Client: A phenylalanine sits among the helical residues of this site, with an arginine right beside it. The target is a DUF982 domain-containing protein from Bradyrhizobium, and the binder is an antibody Fv.

The target sequence is: MYAKAGGPLPTEQEKQACIADVFRLCSAAIPDANAITSCLKSNVAGVSAECRLVLSTRERPSGVSK

The starting design is: VH: QVQLQESGPGLVKPSETLSLTCTVSGGSISINRYLWGWIRQPPGKGLEWIGSILSNIYTQYNPSLKSRVTISVDTSKNQFSLKMNSMTAADTAVYYCARVDPITDDGNPDKLLVPFQYWGQGTLVTVSS VL: QSALTQPPSVSGAPGQRVAISCTGSSAHIGADYSVHWYQQLPRTAPKLLIYGGSNRASGVPDRFSGSQSGTSASLVITGLQPEDEADYFCQSSNPKNFRSVFGTGTKVTVL

Folding the sequences together gives this model.
């Protein structure tokens, strides 16, 4: 969820898509955004479809789809 | 044993801002697994969820109140707070703070149960001219 | 609609069975939502009775039971006792974003 300088912060919609997965899979990483993001990526097969989409979208450059 | 105690003014004038604080004892608000909520009840009426907060990373509000409500956490004081702008007589109610202990459903790991397990005693807020 | 529908009141004699319904649209009580139940004794805060449709909270007697199907949930009290006279509220929560909605409340009267 936290990116280096110049990366966007998570939107409310992105937080909403992942928050249940954070509680279920990554509660020990709360409230560290970098640790949360690393934990979610390490558990990508177990996160919800909505959260998985957020994680995959954040990994691609914004120009990939057009 | 965790205990929650609401504090704040019992009387608020119309159009002013309500500010309430919930003080947590017998436990830490820094514990990452809990949601902290505000619920209100007009006299003789039902319960209305206002909003819930997880640390400083996630807040969700009742859509009907979202435009005038802010919930925040102060970990140094072991407290969380409610601000509600533009109070009217319809906002007269007992205000409760509560803790949610999320529970993973054994039969469906994607289904997180979020009941309000612990409640404060409630504080009456009257809005009067 | 910002509240789940419950009957305003139900009554029963000691030892009898009462049931309280809780209904909403699929946006509030769909297959993915869980219903919780609270007891509120006069002049006290609500107390969790049932969570996840059918699980009793710690210390709740087994005469309290819950079920959930479709867009409805039900709380059943068997062996009704005088101390069960209280207000009862259902609540549903969205498991993805944690948005919550309470029911309109039901007064249980013990005759």
């Amino acid at each position: 969820m936290y990116a280096k300088a110049g990366g966007p912060l998570p939107t409310e919609q992105e937080k909403q898509a992942c928050i249940a997965d954070v509680f279920r899979l990554c509660s020990a990483a709360i409230p560290d955004a970098n640790a949360i993001t690393s934990c979610l990526k390490s558990n990508v097969a177990g996160v919800s479809a909505e959260c998985r989409l957020v994680l995959s979208t954040r990994e691609r450059p914004s120009g990939v789809s057009k | 044993q965790v205990q929650l105690q609401e504090s704040g003014p019992g009387l608020v004038k119309p159009s002013e801002t309500l500010s309430l604080t919930c003080t947590v004892s017998g436990g830490s608000i820094s514990i990452n697994r809990y949601l902290w909520g505000w619920i209100r009840q007009p006299p003789g009426k039902g319960l209305e969820w206002i909003g819930s907060i997880l640390s400083n990373i996630y807040t969700q509000y009742n859509p009907s109140l979202k435009s005038r409500v802010t919930i925040s956490v102060d970990t140094s004081k072991n407290q969380f707070s409610l601000k509600m702008n533009s109070m009217t007589a319809a906002d007269t109610a007992v205000y409760y703070c509560a803790r949610v202990d999320p529970i993973t459903d054994d039969g469906n790991p994607d289904k997180l149960l979020v009941p309000f397990q612990y409640w404060g005693q409630g504080t009456l807020v009257t809005v009067s001219s | 609609q910002s509240a789940l529908t419950q009957p305003p009141s139900v009554s029963g004699a000691p030892g009898q069975r009462v049931a309280i319904s809780c209904t909403g649209s699929s946006a509030h009580i769909g297959a993915d939502y869980s219903v919780h139940w609270y007891q509120q004794l006069p002049r006290t805060a609500p107390k969790l009775l049932i969570y996840g449709g059918s699980n009793r909270a710690s210390g709740v007697p087994d005469r309290f039971s819950g079920s959930q199907s479709g867009t409805s949930a039900s709380l059943v009290i068997t062996g009704l006792q005088p101390e069960d006279e209280a207000d009862y509220f259902c609540q549903s929560s969205n498991p993805k974003n944690f948005r919550s909605v309470f029911g309109t409340g039901t007064k249980v009267t013990v005759l």

Consultant: Every structure and every effect on binding here is a computational judgement, not a measurement. HC marks the binder's heavy chain and LC its light chain, each numbered sequentially rather than by an antibody scheme. The starting design is our current lead, and it has no reliable placement on the target.

Client: The first trial is HC Y34R, in CDR-H1. The variant and the current lead bind about equally: true or false?

Consultant: True, about equally, as predicted. An aromatic ring gives way to a flexible, positive side chain, but neither version docks convincingly, so there are no contacts to compare. HC Y34 stays.

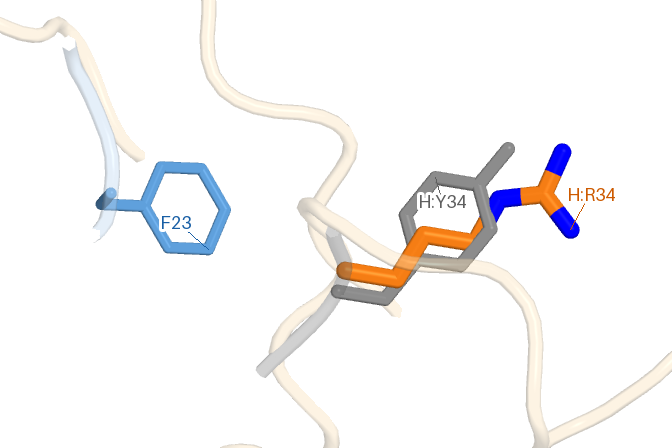
HC Y34R near target F23, with the old side chain gray, the new one orange and the target blue. Dashes in these pictures mark polar contacts in a single prediction; the description keeps to bonds found in a majority of the models.

Client: How does HC Y34V with LC F98Y, in CDR-L3, look for binding?

Consultant: Poor; predicted binding deteriorates. One mutation trades a ring for a small branched side chain, and the other adds a hydroxyl to a ring. The placement remains uncertain, and this trial cannot separate their effects. Both are dropped.

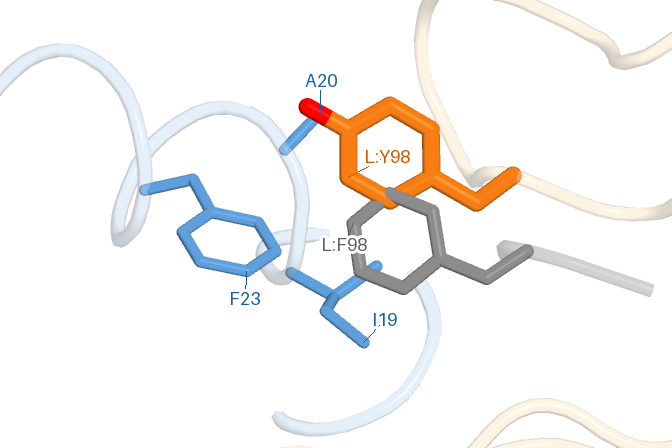
LC F98Y with target I19, A20 and F23.

Client: Does HC V114L, in CDR-H3, compromise binding relative to the current lead?

Consultant: No, it's a predicted improvement, and it is carried forward. The antibody now takes a defined position on the target. The leucine makes no consistent contact there, so direct packing doesn't explain the gain. Its extra length may help arrange the loop.

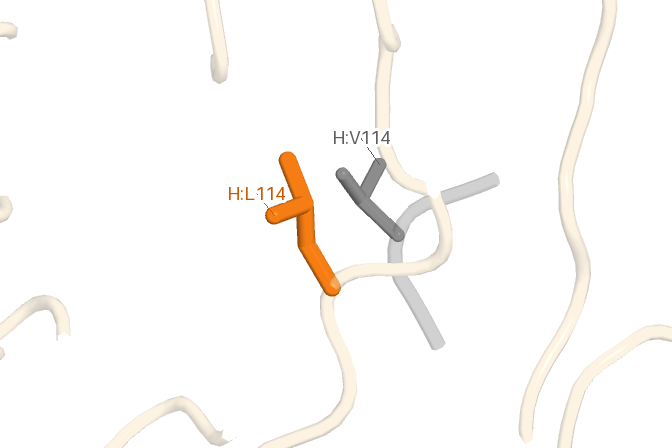
HC V114L, with no target residue close enough to draw.

Client: Categorise LC F98Y alone: affinity-enhancing, affinity-reducing or affinity-neutral.

Consultant: Affinity-reducing in the prediction, by a wide margin. In the current lead, LC F98 rests against target I19 and F23, a helical turn apart. With tyrosine, the defined placement is lost. A hydroxyl is probably costly to bury against such nonpolar neighbours, and the phenylalanine stays.

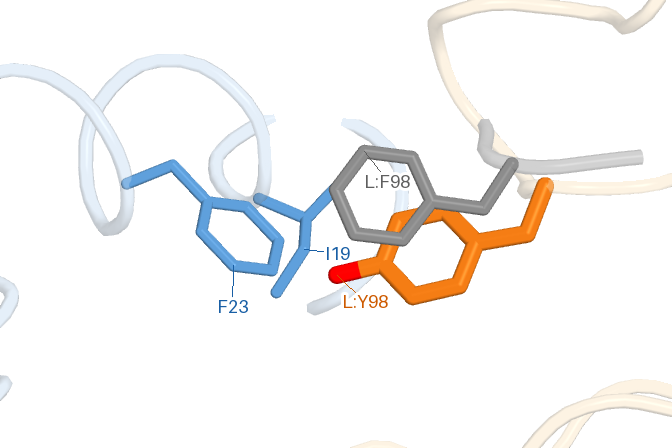
LC F98Y with target I19 and F23.

Client: Does HC Y58S, in CDR-H2, together with LC F98Y leave binding unchanged?

Consultant: No, computed binding goes down. HC Y58 lies against target M1, K15, Q16 and I19, a surface that serine is presumably too small to cover. But the variant has no dependable placement, and LC F98Y is damaging alone, so I can't blame the serine. Neither is kept.

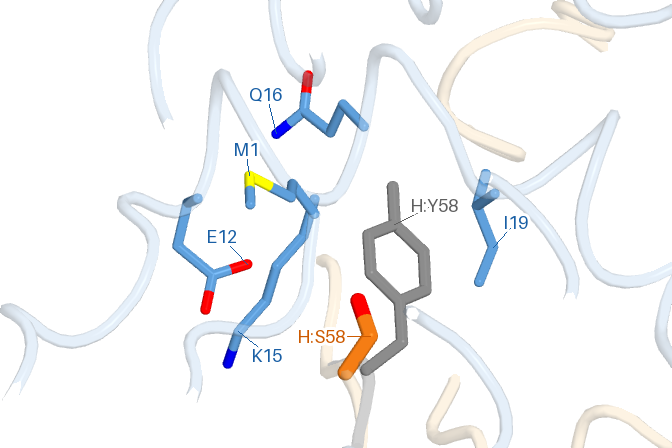
HC Y58S with target M1, E12, K15, Q16 and I19.

Client: Suppose I claim that LC N97F, in CDR-L3, binds about as well as the current lead. True or false?

Consultant: False; it is predicted to bind worse. The asparagine sits against target Q16, and with phenylalanine the complex becomes uncertain. A bulky nonpolar ring may be a poor fit beside that glutamine. LC N97 stays.

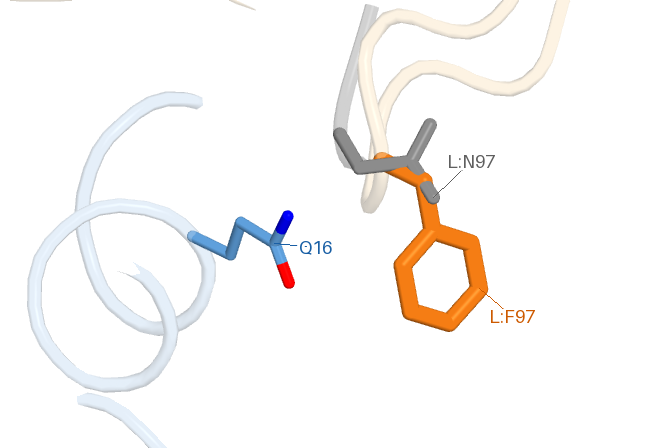
LC N97F with target Q16.

Client: How does HC I29G, in CDR-H1, look?

Consultant: Very promising: modelled binding improves greatly, and this becomes the current lead. Neither residue holds a contact with the target, but the interface shifts elsewhere. HC N32 now meets target I30, and HC L54 and I57 close onto target I19. Meanwhile HC Y58 leaves target K15, and HC Q60 loses a hydrogen bond to target Q16. My inference is that glycine's small size and backbone freedom let the loops settle onto the two isoleucines.

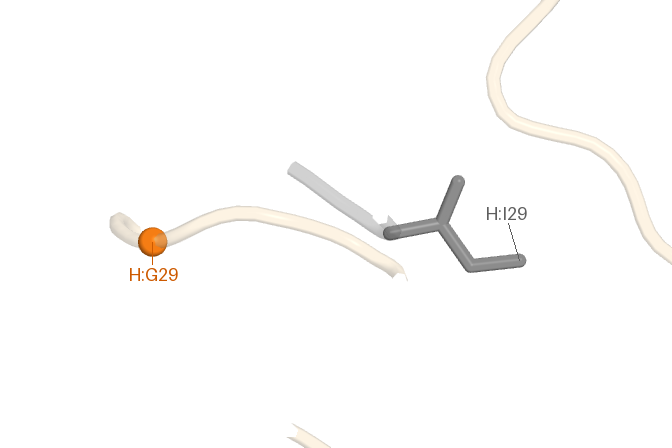
HC I29G, with the old binder laid onto the new pose and no target residue close enough to draw.

Client: Do HC K111S and L112Q, both in CDR-H3, compromise binding?

Consultant: No, the pair is a predicted improvement, and both are carried forward. HC L112 lies against target A20, F23 and R24. The glutamine still leans on R24 and hydrogen-bonds to the backbone of A20 and R24, which a leucine side chain cannot do. HC V100 also reaches target F23, while HC D110 loses its packing against target R24. HC position 111 has no lasting contact either way. The new hydrogen bonds are a plausible cause, but the trial isolates neither mutation.

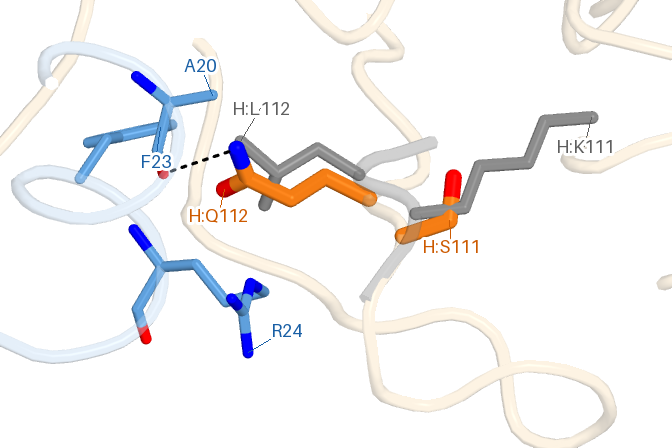
HC L112Q and K111S with target A20, F23 and R24.

Client: Does HC N32R, in CDR-H1, leave binding unchanged?

Consultant: No, expected binding drops. The asparagine nestles against I30 and P31 in a target loop. Arginine instead hydrogen-bonds to the backbone of target A28 and I30, and its neighbour HC R33 loses contact with target S27. The compact fit seems worth more than the added bonds, and HC N32 stays.

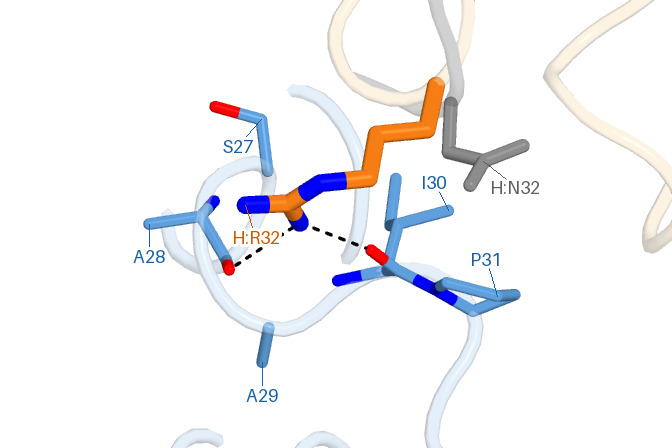
HC N32R with target S27, A28, A29, I30 and P31.

Client: True or false: HC D110V, in CDR-H3, plus LC N97A binds about as well as the current lead?

Consultant: False; the prediction is weaker binding. HC D110 forms a salt bridge with target R24, whereas valine only grazes target R24 and G46. LC position 97 just brushes target Q16 before and after. Losing the charge pair is the likelier cause, though the mutations come together. Both are dropped.

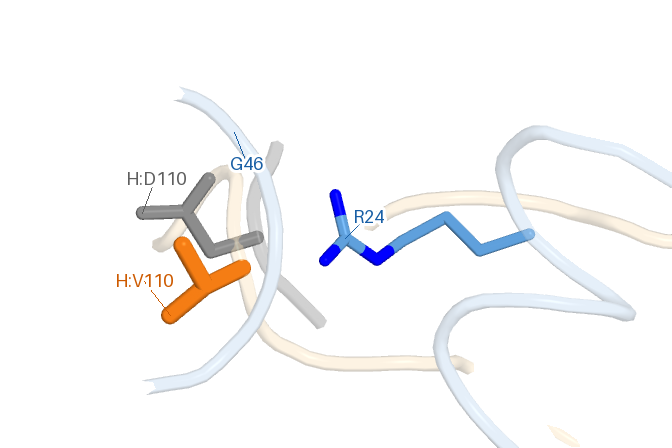
HC D110V with target R24 and G46.

Client: How do LC P95Y and F98Y look together in CDR-L3?

Consultant: Very poor; predicted binding deteriorates sharply. LC position 95 still only skims target A20, and LC position 98 still covers target I19, A20 and F23. Elsewhere, HC Y58 and the LC K96 backbone lose their hydrogen bonds to target Q16, and HC T104 leaves target R24. New packing of HC Y58 against target K15 and LC N97 against target Q16 apparently doesn't compensate. The current lead stands.

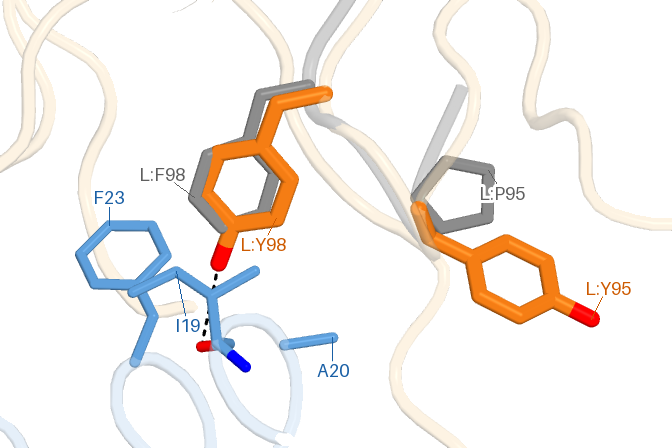
LC F98Y and P95Y with target I19, A20 and F23.

Client: Does HC D106G, in CDR-H3, compromise binding?

Consultant: No, it matches the current lead in the prediction. Neither residue engages the target steadily, which may be why removing this charge matters little. The mutation isn't carried forward.

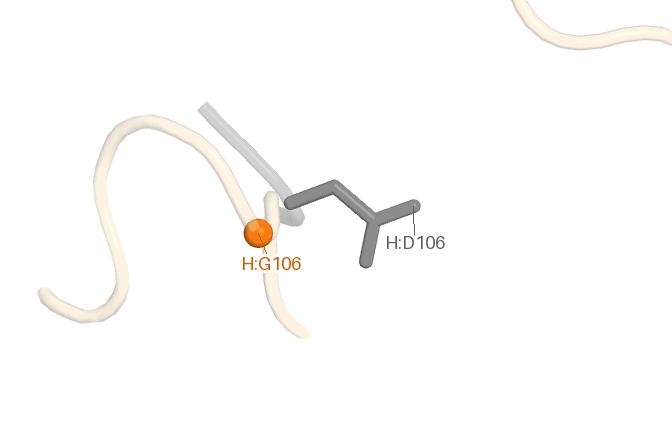
HC D106G, with no target residue close enough to draw.

Client: Categorise HC Y58E with HC D110R: enhancing, reducing or neutral for affinity.

Consultant: Affinity-neutral, as computed, despite much rearrangement. HC E58 keeps a hydrogen bond to target Q16 and contact with I19, and gains a salt bridge to K15, but sits near the negative E12. HC R110 gives up the salt bridge to target R24 and bonds to it through its own backbone. It also bonds to the backbone of target A45 and V47, rests on G46, and approaches the positive R52.

The backbones of HC I57 and P109 gain hydrogen bonds to target K15 and R24 respectively, while LC K96 loses its bond to target Q16. Gains, losses and repulsions may cancel. Neither mutation is kept.

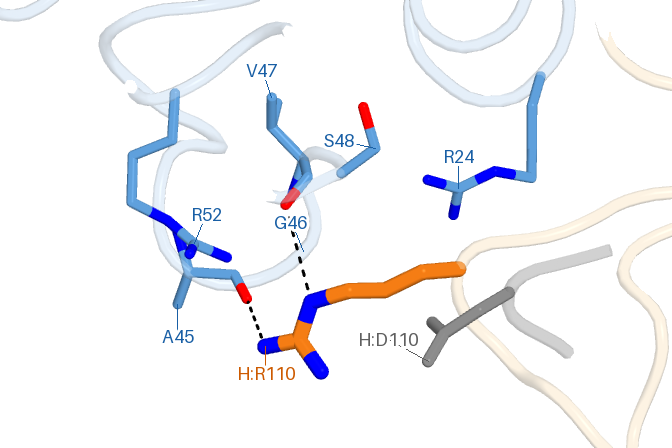
HC D110R with target R24, A45, G46, V47, S48 and R52.

Client: Does LC F98Y alone leave binding unchanged in the current lead, with its altered CDR-H1 and CDR-H3?

Consultant: No, predicted binding falls steeply. The tyrosine still lies against target A20 and F23, but swaps packing on I19 for a hydrogen bond to its backbone. HC Y58 loses its bond to target Q16, HC Q112 loses its bond to target A20, and HC V100 comes away from target F23. Accommodating the hydroxyl seems to disturb the surrounding fit. LC F98 stays.

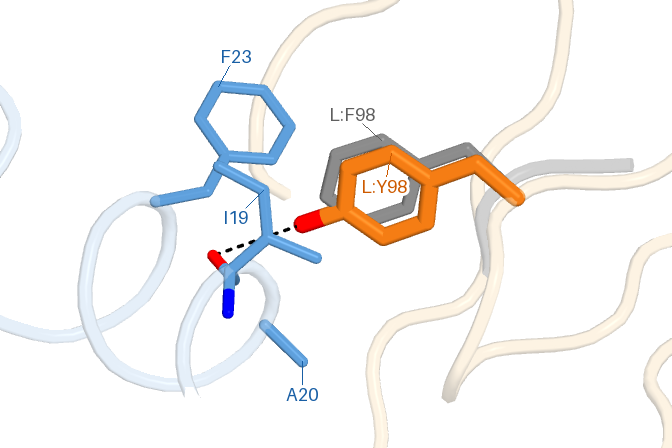
LC F98Y with target I19, A20 and F23.

Client: My claim is that HC N32S with HC Q112L binds about as well as the current lead. True or false?

Consultant: False; it is modelled to bind far worse. The serine keeps target P31 but loses I30, and the leucine meets only target A20, without the backbone hydrogen bonds. HC R33, L35 and L54 lose their packing against target S27, F23 and I19 respectively. HC R33 gains a bond to the backbone of target I30, and HC I57 reaches target I36, apparently too little in return. Either mutation could be responsible, and both are dropped.

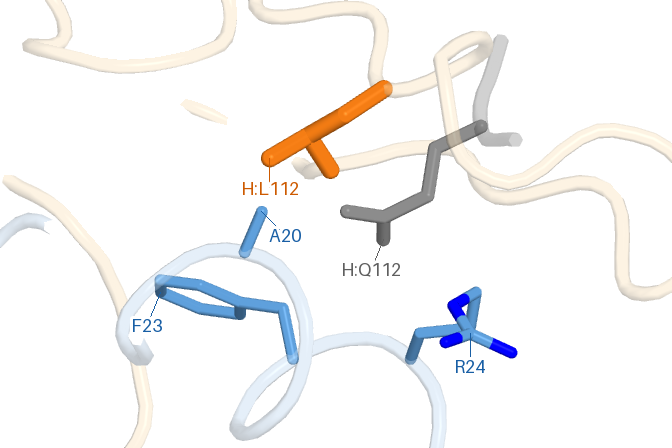
HC Q112L with target A20, F23 and R24.

Client: Which design comes out best overall?

Consultant: The one carrying HC I29G, K111S, L112Q and V114L, with LC unchanged. Its predicted binding is far better than the start's, though confidence in its interface is only moderate.

Its sequence is: VH: QVQLQESGPGLVKPSETLSLTCTVSGGSGSINRYLWGWIRQPPGKGLEWIGSILSNIYTQYNPSLKSRVTISVDTSKNQFSLKMNSMTAADTAVYYCARVDPITDDGNPDSQLLPFQYWGQGTLVTVSS VL: QSALTQPPSVSGAPGQRVAISCTGSSAHIGADYSVHWYQQLPRTAPKLLIYGGSNRASGVPDRFSGSQSGTSASLVITGLQPEDEADYFCQSSNPKNFRSVFGTGTKVTVL

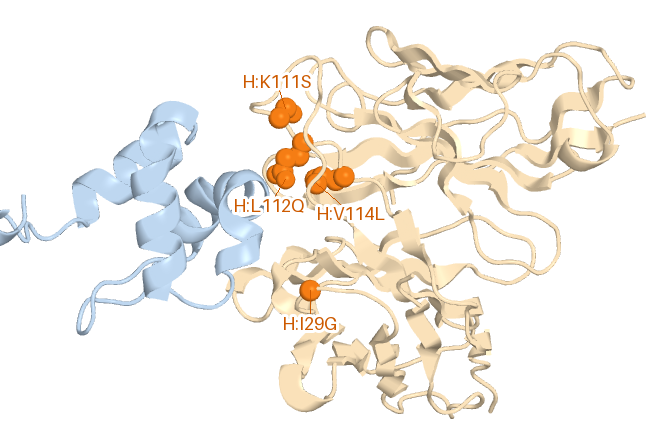
The whole final complex, with the target pale blue, the binder pale orange and the side chains that differ from the start as orange spheres.

Client: What does this target want from a binder?

Consultant: The predictions favor a nonpolar centre. Target F23 is surrounded by HC L35, L54, V100, P102 and L114 and by LC F98, while HC L54 and I57 span target I19 and I30. LC position 98 also covers target I19 and A20, and strongly prefers phenylalanine to tyrosine. Leucine is favored over valine at HC 114, and glycine over isoleucine at HC 29, probably for its effect on loop shape.

Around that centre, they favor polar groups that fit closely. HC N32 and R33 lie along target S27, A28, I30 and P31. HC Y58 and the LC K96 backbone hydrogen-bond to target Q16. Target R24 is met by HC T104, D110 and Q112, with the glutamine bonding to the helix backbone. The preferences at HC 58, 110 and 112 rest on paired mutations, and HC E58 with R110 does about as well.

The predictions argue against a hydroxyl on the LC 98 ring, phenylalanine at LC 97 and arginine at HC 32. An added hydrogen bond is not expected to pay here if it comes at the cost of the surrounding fit.